The surface this antibody covers on the head-closure protein of an unclassified Caudoviricetes virus has two parts: a run of strands and loops rich in acidic residues, and a neighboring loop that displays proline, tyrosine and isoleucine.

Target sequence: MSRREAKYYRSTFTLWRVTGTDEYGDSSYSEPINMMCQFKQGGSTKYTDARGREFQPQSTIWTELRTLSGDLIELPKFGDLIAIGTSDSPYPIGAYPVATTQINDVAIYDDIPDYMIMTG

Starting antibody Fv: VH: QVQLVQSGAEVKKPGASVKVSCKASGYTFTRYYLHWVRQAPGQGLEWIGYINPSSGTPYYNQKFKNRVTMTRDTSTSTAYMELSRLRSEDTAVYYCARNKFSPKLQRAAFDIWGQGTTLTVSS VL: DIQMTQSPSSLSASVGDRVTITCKASQSIDVNGYKVLNWYQQKPGKAPKLLIYAASNLQSGVPSRFSGSGSGTDFTLTISPVQAEDFATYYCQQLLTLPYTFGAGTKLELK

Structure prediction before any mutation:
Amino acid sequence: MSRREAKYYRSTFTLWRVTGTDEYGDSSYSEPINMMCQFKQGGSTKYTDARGREFQPQSTIWTELRTLSGDLIELPKFGDLIAIGTSDSPYPIGAYPVATTQINDVAIYDDIPDYMIMTG
Amino acid sequence: QVQLVQSGAEVKKPGASVKVSCKASGYTFTRYYLHWVRQAPGQGLEWIGYINPSSGTPYYNQKFKNRVTMTRDTSTSTAYMELSRLRSEDTAVYYCARNKFSPKLQRAAFDIWGQGTTLTVSS
Amino acid sequence: DIQMTQSPSSLSASVGDRVTITCKASQSIDVNGYKVLNWYQQKPGKAPKLLIYAASNLQSGVPSRFSGSGSGTDFTLTISPVQAEDFATYYCQQLLTLPYTFGAGTKLELK
Repeated sequence: MSRREAKYYRSTFTLWRVTGTDEYGDSSYSEPINMMCQFKQGGSTKYTDARGREFQPQSTIWTELRTLSGDLIELPKFGDLIAIGTSDSPYPIGAYPVATTQINDVAIYDDIPDYMIMTG
Repeated sequence: QVQLVQSGAEVKKPGASVKVSCKASGYTFTRYYLHWVRQAPGQGLEWIGYINPSSGTPYYNQKFKNRVTMTRDTSTSTAYMELSRLRSEDTAVYYCARNKFSPKLQRAAFDIWGQGTTLTVSS
Repeated sequence: DIQMTQSPSSLSASVGDRVTITCKASQSIDVNGYKVLNWYQQKPGKAPKLLIYAASNLQSGVPSRFSGSGSGTDFTLTISPVQAEDFATYYCQQLLTLPYTFGAGTKLELK
């Protein structure tokens, strides 16, 4: 399985998971989780998010969902926040919400990322 | 009303420990990181660390890492900071503060502070 | 660690004056236009009170005579006109990079 054969990704992203909603209607977030990836910034192609809204991705991320320490984590959800690079801050300043996630299982010949995540 | 109420003043000898409490009311305790800050007499503010009340995970300023422990009790909405191996230079007012993060406003700031707990360390 | 240098350490003013306090970070605290620089007011025997967040935004309930500006490493707090209740100590704070740090404070005194 591709999860057992960890892929070497030279880039990082940081994930903050939604943990609830506060009394002001703002989401609350987890501690940061630093992950290995490849990524692409921007683009002109429009995509549709999980709620049917059109968006242009801020970032497209390919990952095995493996932390810098090698742990595997669950797929990010719609509304979780991502920033490219590492951060140890609990406050996701300048991060972008997850708009879509996909399992990428199309290529057998190369070490293709298991997941593709788009932020918007 | 939203408030943080801290335990009362403490007088300790060098080498002792102190545990300060900070009780939250008027908001959902587990939704906001809680920070600890101290202020020595006539001095500025010094950040000690934080705790995520939801997970119980702390982060300590390296200056205090080996002497400070932060915990919480979600059933009483109370955070605790324990400082061990006290020295005279630990004499200060210790504050807890709530950090409000708003993604819409791009705001991270200490919007609610406890009244402070005075610690005096002397022989 | 990001050091926050405030100046002046103290100043005297009369009611009605315009006062400017500066805060300089040892490295940029501006991430993609977001500036996690806060200003607090502290009166003797009281906890600090949030005045300004994100360099330039007034906290709810803070009078419009307080204003903040700046980017990158250089930030200012302006009080105009100074009122009697504004004589206090003012602190800047960065909340971008751990460990979080405050400036040493600026004491505003009645002339």

None of these binders has been made or tested, and all structures and binding effects are computed. Antibody residues carry H: or L: for the heavy or light chain and are numbered sequentially along each, while target residues have no prefix. Each variant is built on the best design so far, the parent sequence, and compared with it.

## Variant 1: Leucine in CDR-L1

L:V31 has no steady contact with the target. What does the slightly longer side chain of L:V31->L do?

Prediction: Computed binding goes up, and this becomes the parent sequence. The leucine rests against target I93, so its extra carbon probably brings a hydrophobic partner within reach.

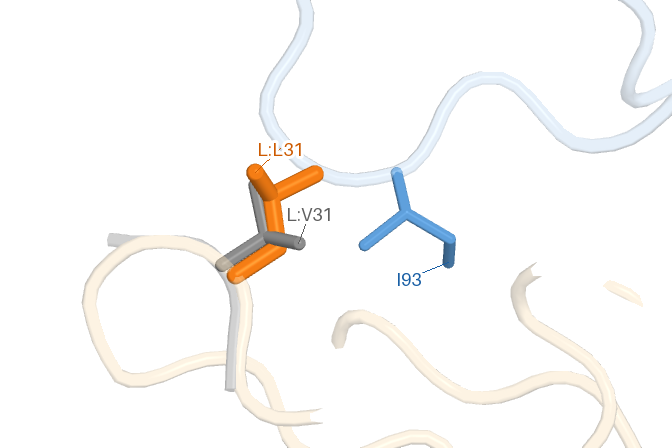
L:V31->L beside I93, with the old side chain gray, the new one orange and target residues blue. These views use one predicted model apiece and draw its polar contacts as dashes; the discussion ignores those that don't recur across predictions.

## Variant 2: Two serines

H:S55 in CDR-H2 hydrogen-bonds to E31, and H:S102 in CDR-H3 to D26. How do H:S55->D and H:S102->G fare together?

Prediction: The pair is computed to be strongly unfavorable, and no reliable complex emerges. Aspartate may repel E31, and glycine has no hydroxyl to offer D26, so either could be responsible.

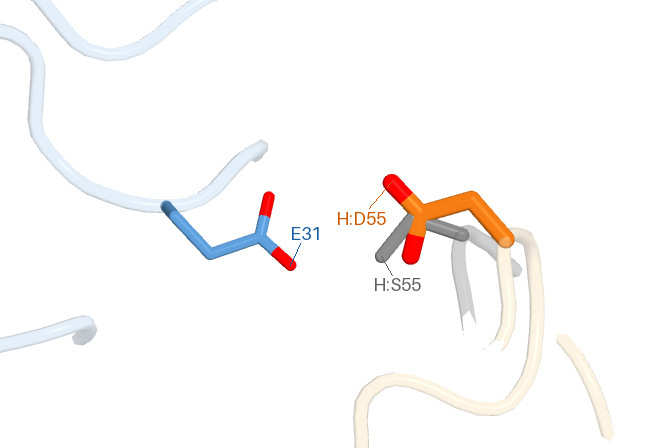
H:S55->D near E31, overlaid on the parent's pose.

## Variant 3: Lysine in CDR-H2

H:S54 has no regular partner on the target. What comes of adding a positive charge with H:S54->K?

Prediction: A large predicted loss. The lysine hydrogen-bonds to the T19 backbone and H:R31 gains a salt bridge with D22, but H:T28 lets go of E23 and H:R31 leaves G20. The new bonds may come at the price of unsettling CDR-H1.

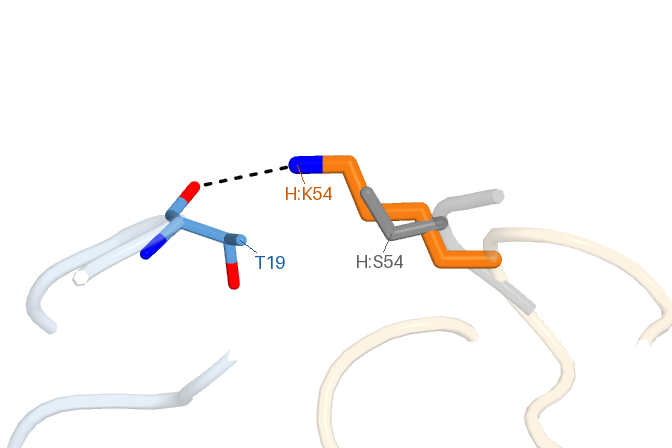
H:S54->K with target T19.

## Variant 4: Charges on both chains

H:R98 in CDR-H3 hydrogen-bonds to Y24, while L:Y34 in CDR-L1 lies against I93 and G94. What happens with H:R98->D and L:Y34->R?

Prediction: Computed binding drops sharply, leaving the antibody's placement uncertain. Reversing a charge at the base of CDR-H3 could disturb that loop, and arginine may cover I93 less well than a ring does.

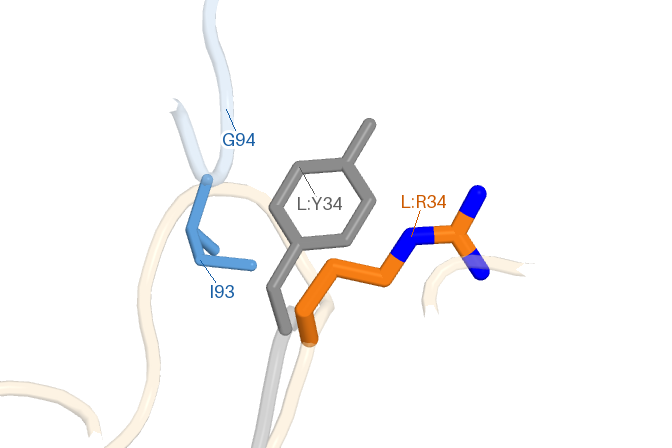
L:Y34->R near I93 and G94, superimposed on the parent's pose.

## Variant 5: The CDR-H3 proline

H:P103 sits against D26 and Y29. How does the larger side chain of H:P103->Y do here?

Prediction: The swap brings a large predicted loss, with no dependable bound structure. In this parent sequence, the loop may need proline's rigidity or lack room for tyrosine.

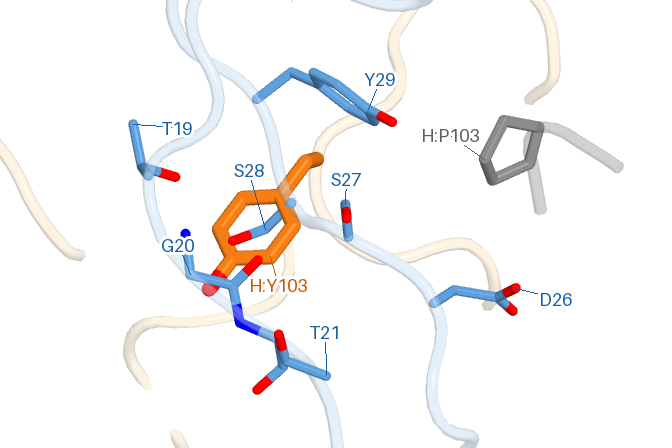
H:P103->Y laid onto the parent's pose, with target residues including D26 and Y29.

## Variant 6: Two aromatic swaps

H:Y27 in CDR-H1 only grazes E23, and L:V36 in CDR-L1 touches I93. What is the effect of H:Y27->F with L:V36->W?

Prediction: Computed binding goes far down, and the binding position is unresolved. Tryptophan may be too bulky for the valine's place, though the two swaps are not separated.

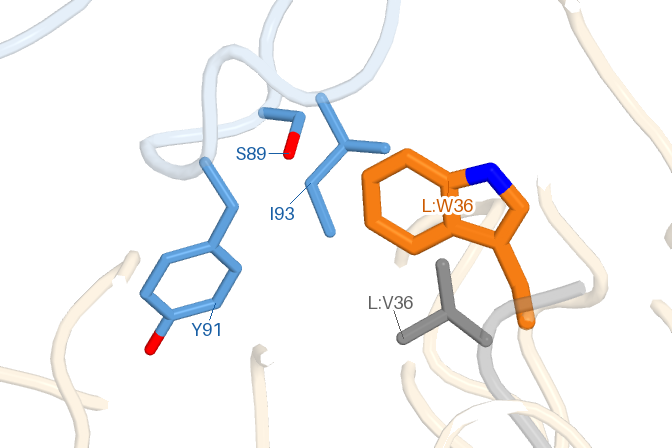
L:V36->W with S89, Y91 and I93.

## Variant 7: Larger relatives

H:K100 in CDR-H3 forms salt bridges with D22 and D26 and leans on Y24, while L:Y34 covers I93 and G94. What do H:K100->R and L:Y34->W bring?

Prediction: A predicted gain, and both swaps enter the parent sequence. Arginine keeps the Y24 contact but shows neither salt bridge here. Tryptophan still covers I93 and G94, and new hydrogen bonds link L:N32 to the G94 backbone and H:Y32 to D22. A broader ring may seat CDR-L1 better, but neither swap can take sole credit.

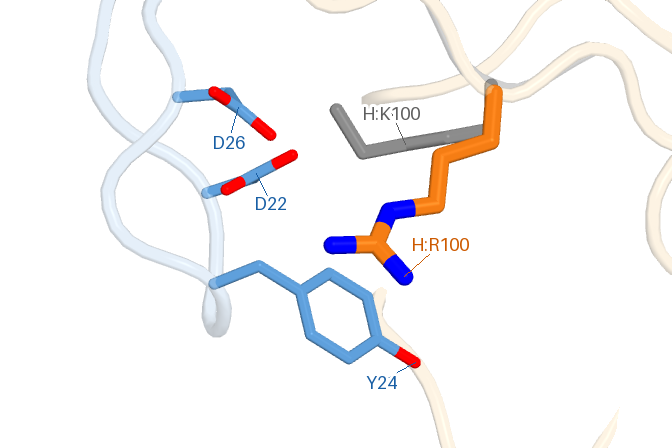
H:K100->R among D22, Y24 and D26.

## Variant 8: Glutamine in CDR-H1

H:R31 touches T21 and D22 and hydrogen-bonds to the T21 backbone. What does removing its charge with H:R31->Q do?

Prediction: Computed binding holds about level, and the parent sequence stays. Glutamine retains the backbone bond and the D22 contact, while H:T28 and H:Y32 lose their bonds to E23. The charge appears dispensable.

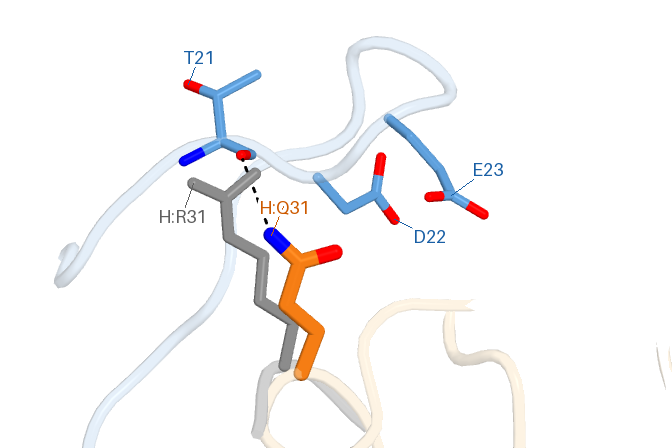
H:R31->Q beside T21, D22 and E23.

## Variant 9: Tyrosine in CDR-H3

With H:R100 and L:W34 in place, H:P103 touches only Y29. How does H:P103->Y fare in this setting?

Prediction: This time the swap is computed to be favorable, and it joins the parent sequence. Tyrosine lies against Y29, L81 and A95 and hydrogen-bonds to the A95 backbone, although CDR-H1 gives up its bonds to E23. The two swaps adopted since variant 5 apparently let the ring settle where it can use both its flat face and its polar tip.

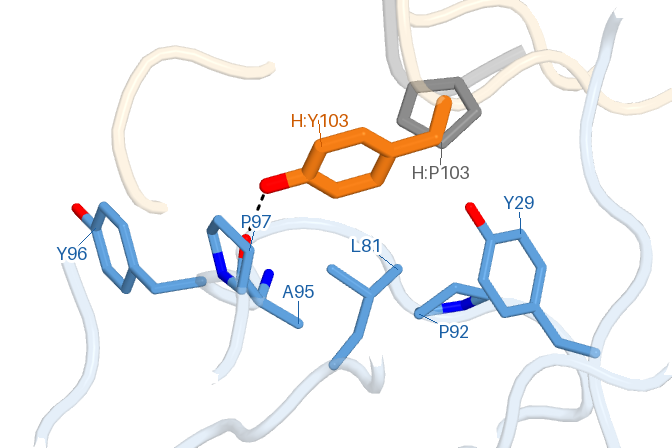
H:P103->Y with target residues including Y29, L81 and A95.

## Variant 10: Two small polar residues

H:T57 in CDR-H2 hydrogen-bonds to E31. L:N32 in CDR-L1 bonds to the G94 backbone and touches G94 and Y96. What follows from H:T57->R and L:N32->M?

Prediction: Computed binding falls steeply. Arginine still touches E31 and methionine moves to I93, but both hydrogen bonds vanish, and H:Y33 loses contact with Y91. Longer side chains seem a poor trade for these short polar links.

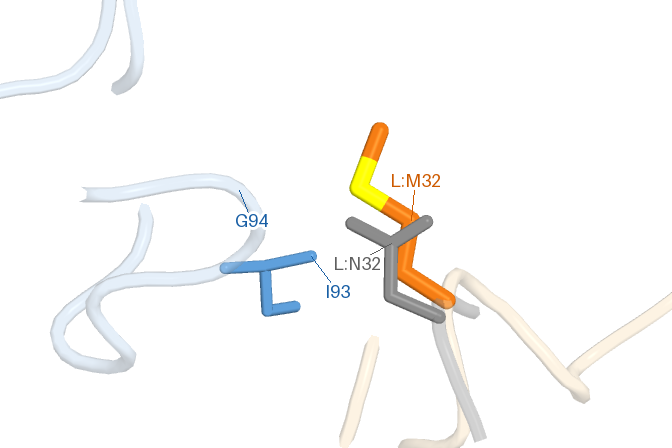
L:N32->M near I93 and G94, with the parent laid onto the variant's pose.

## Variant 11: Lysine in CDR-H1

H:T28, once bonded to E23, now has no lasting target contact. What does H:T28->K do?

Prediction: It is computed to be highly unfavorable, with no trustworthy placement on the target. Lysine looks like a natural partner for E23, and the contacts do not explain the result.

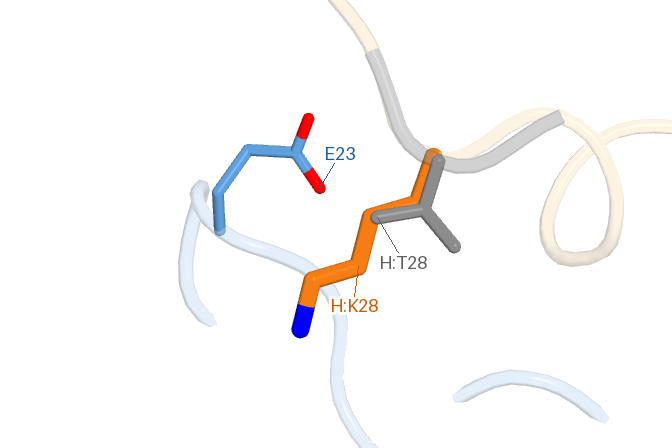
H:T28->K near E23, overlaid on the parent's pose.

## Variant 12: Along the target loop

H:Y50 in CDR-H2 rests on P90, while L:N32 bonds to the G94 backbone and touches Y96. How do H:Y50->K and L:N32->I fare?

Prediction: The predicted loss is large, and the complex is poorly defined. Lysine lacks a ring to lay against proline, and isoleucine's side chain cannot hydrogen-bond, so both may contribute.

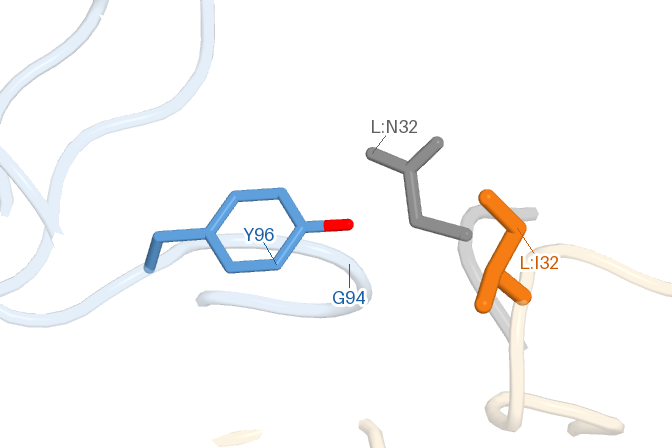
L:N32->I with G94 and Y96, superimposed on the parent's pose.

## Variant 13: CDR-H1 and CDR-L3

H:Y27 makes no steady contact, and L:L98 in CDR-L3 touches D88. What changes with H:Y27->L and L:L98->K?

Prediction: Computed binding is essentially unchanged, so neither swap is kept. Lysine forms a salt bridge with D88 and bonds to its backbone, while H:S55 loses its bond to E31. These changes may cancel out.

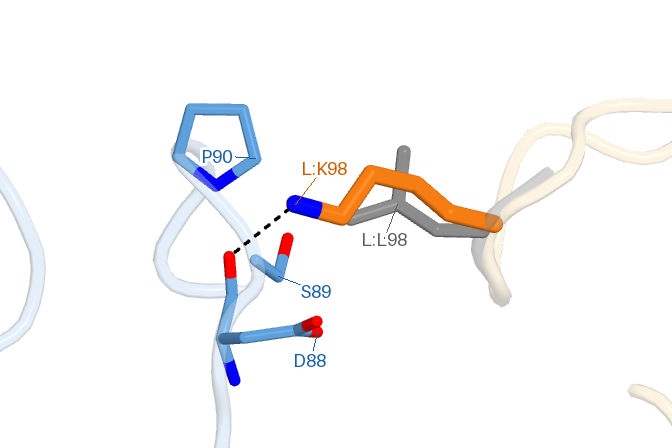
L:L98->K beside D88, S89 and P90.

## Variant 14: Arginine or lysine

H:R100 now touches Y24 and forms a salt bridge with D26. What happens when H:R100->K restores the starting residue?

Prediction: Computed binding goes down sharply, and no convincing bound arrangement appears. As in variant 5, H:K100 is paired with H:Y103, which suggests that the tyrosine depends on arginine here and that L:W34 alone cannot support it.

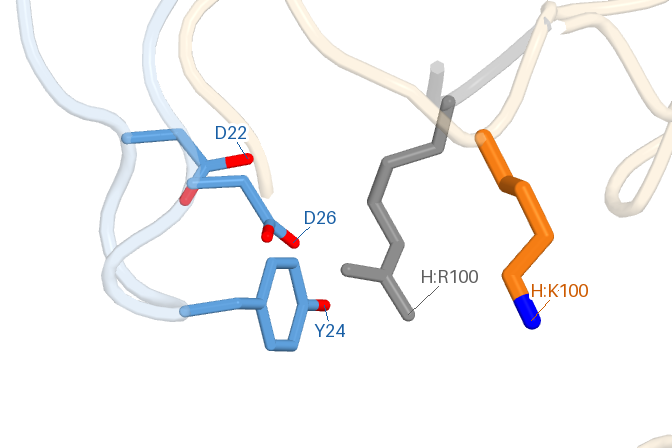
H:R100->K near D22, Y24 and D26, laid onto the parent's pose.

## Variant 15: One hydroxyl

H:Y50 lies against P90. What is the effect of H:Y50->F, which removes only its hydroxyl?

Prediction: A large predicted loss. Phenylalanine still meets P90, but H:R107 replaces H:R100 in the salt bridge with D26, and L:L31 leaves G94. The hydroxyl may help organize the binding site indirectly, though the contacts do not show how.

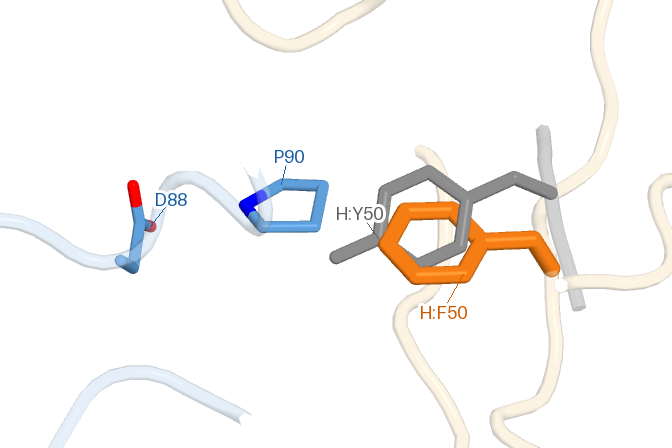
H:Y50->F with D88 and P90.

## Variant 16: Tryptophan in CDR-L3

L:L95 sits against Y91. What does the added bulk of L:L95->W do?

Prediction: Computed binding hardly moves, and the parent sequence keeps leucine. Tryptophan reaches I93 as well as Y91, but L:L31 loses G94, perhaps offsetting the added contact.

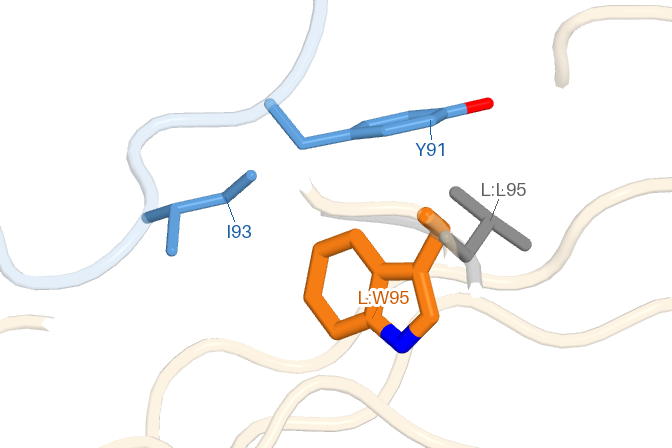
L:L95->W beside Y91 and I93.

## The resulting design

The best design is variant 9, carrying L:V31->L, L:Y34->W, H:K100->R and H:P103->Y. Its predicted binding is far better than the starting antibody's, and its interface is modelled with confidence.

Final sequence: VH: QVQLVQSGAEVKKPGASVKVSCKASGYTFTRYYLHWVRQAPGQGLEWIGYINPSSGTPYYNQKFKNRVTMTRDTSTSTAYMELSRLRSEDTAVYYCARNRFSYKLQRAAFDIWGQGTTLTVSS VL: DIQMTQSPSSLSASVGDRVTITCKASQSIDLNGWKVLNWYQQKPGKAPKLLIYAASNLQSGVPSRFSGSGSGTDFTLTISPVQAEDFATYYCQQLLTLPYTFGAGTKLELK

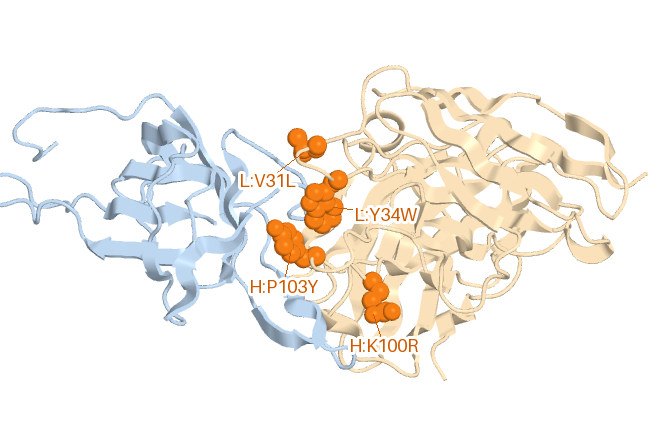
The whole final complex, with the target pale blue, the binder pale orange and side chains that differ from the start as orange spheres.

## What this target wants

On the target loop from P90 to A95, the predictions favor hydrophobic and aromatic cover. H:Y33, H:F101 and L:L95 surround Y91, with hydrogen bonds from H:H35 and H:N99. L:L31 and L:W34 cover I93 and G94, and H:Y50, on P90, is preferred with its hydroxyl intact. H:Y103 spans Y29, L81 and A95, but gives a predicted gain only alongside H:R100.

On the acidic stretch, the favored design places arginine at H:100 and serine at H:102 against D26, with short hydrogen-bond donors at H:52, H:55 and H:57 around E31. L:N32 plays a similar part at the G94 backbone.

The predictions argue against adding lysine at H:28 or H:54 simply because the target is acidic. Less firmly, since these swaps come in pairs, they discourage replacing the small polar contacts, putting aspartate at H:55 or H:98, and crowding L:36. Above all, they favor judging each side chain in the sequence around it.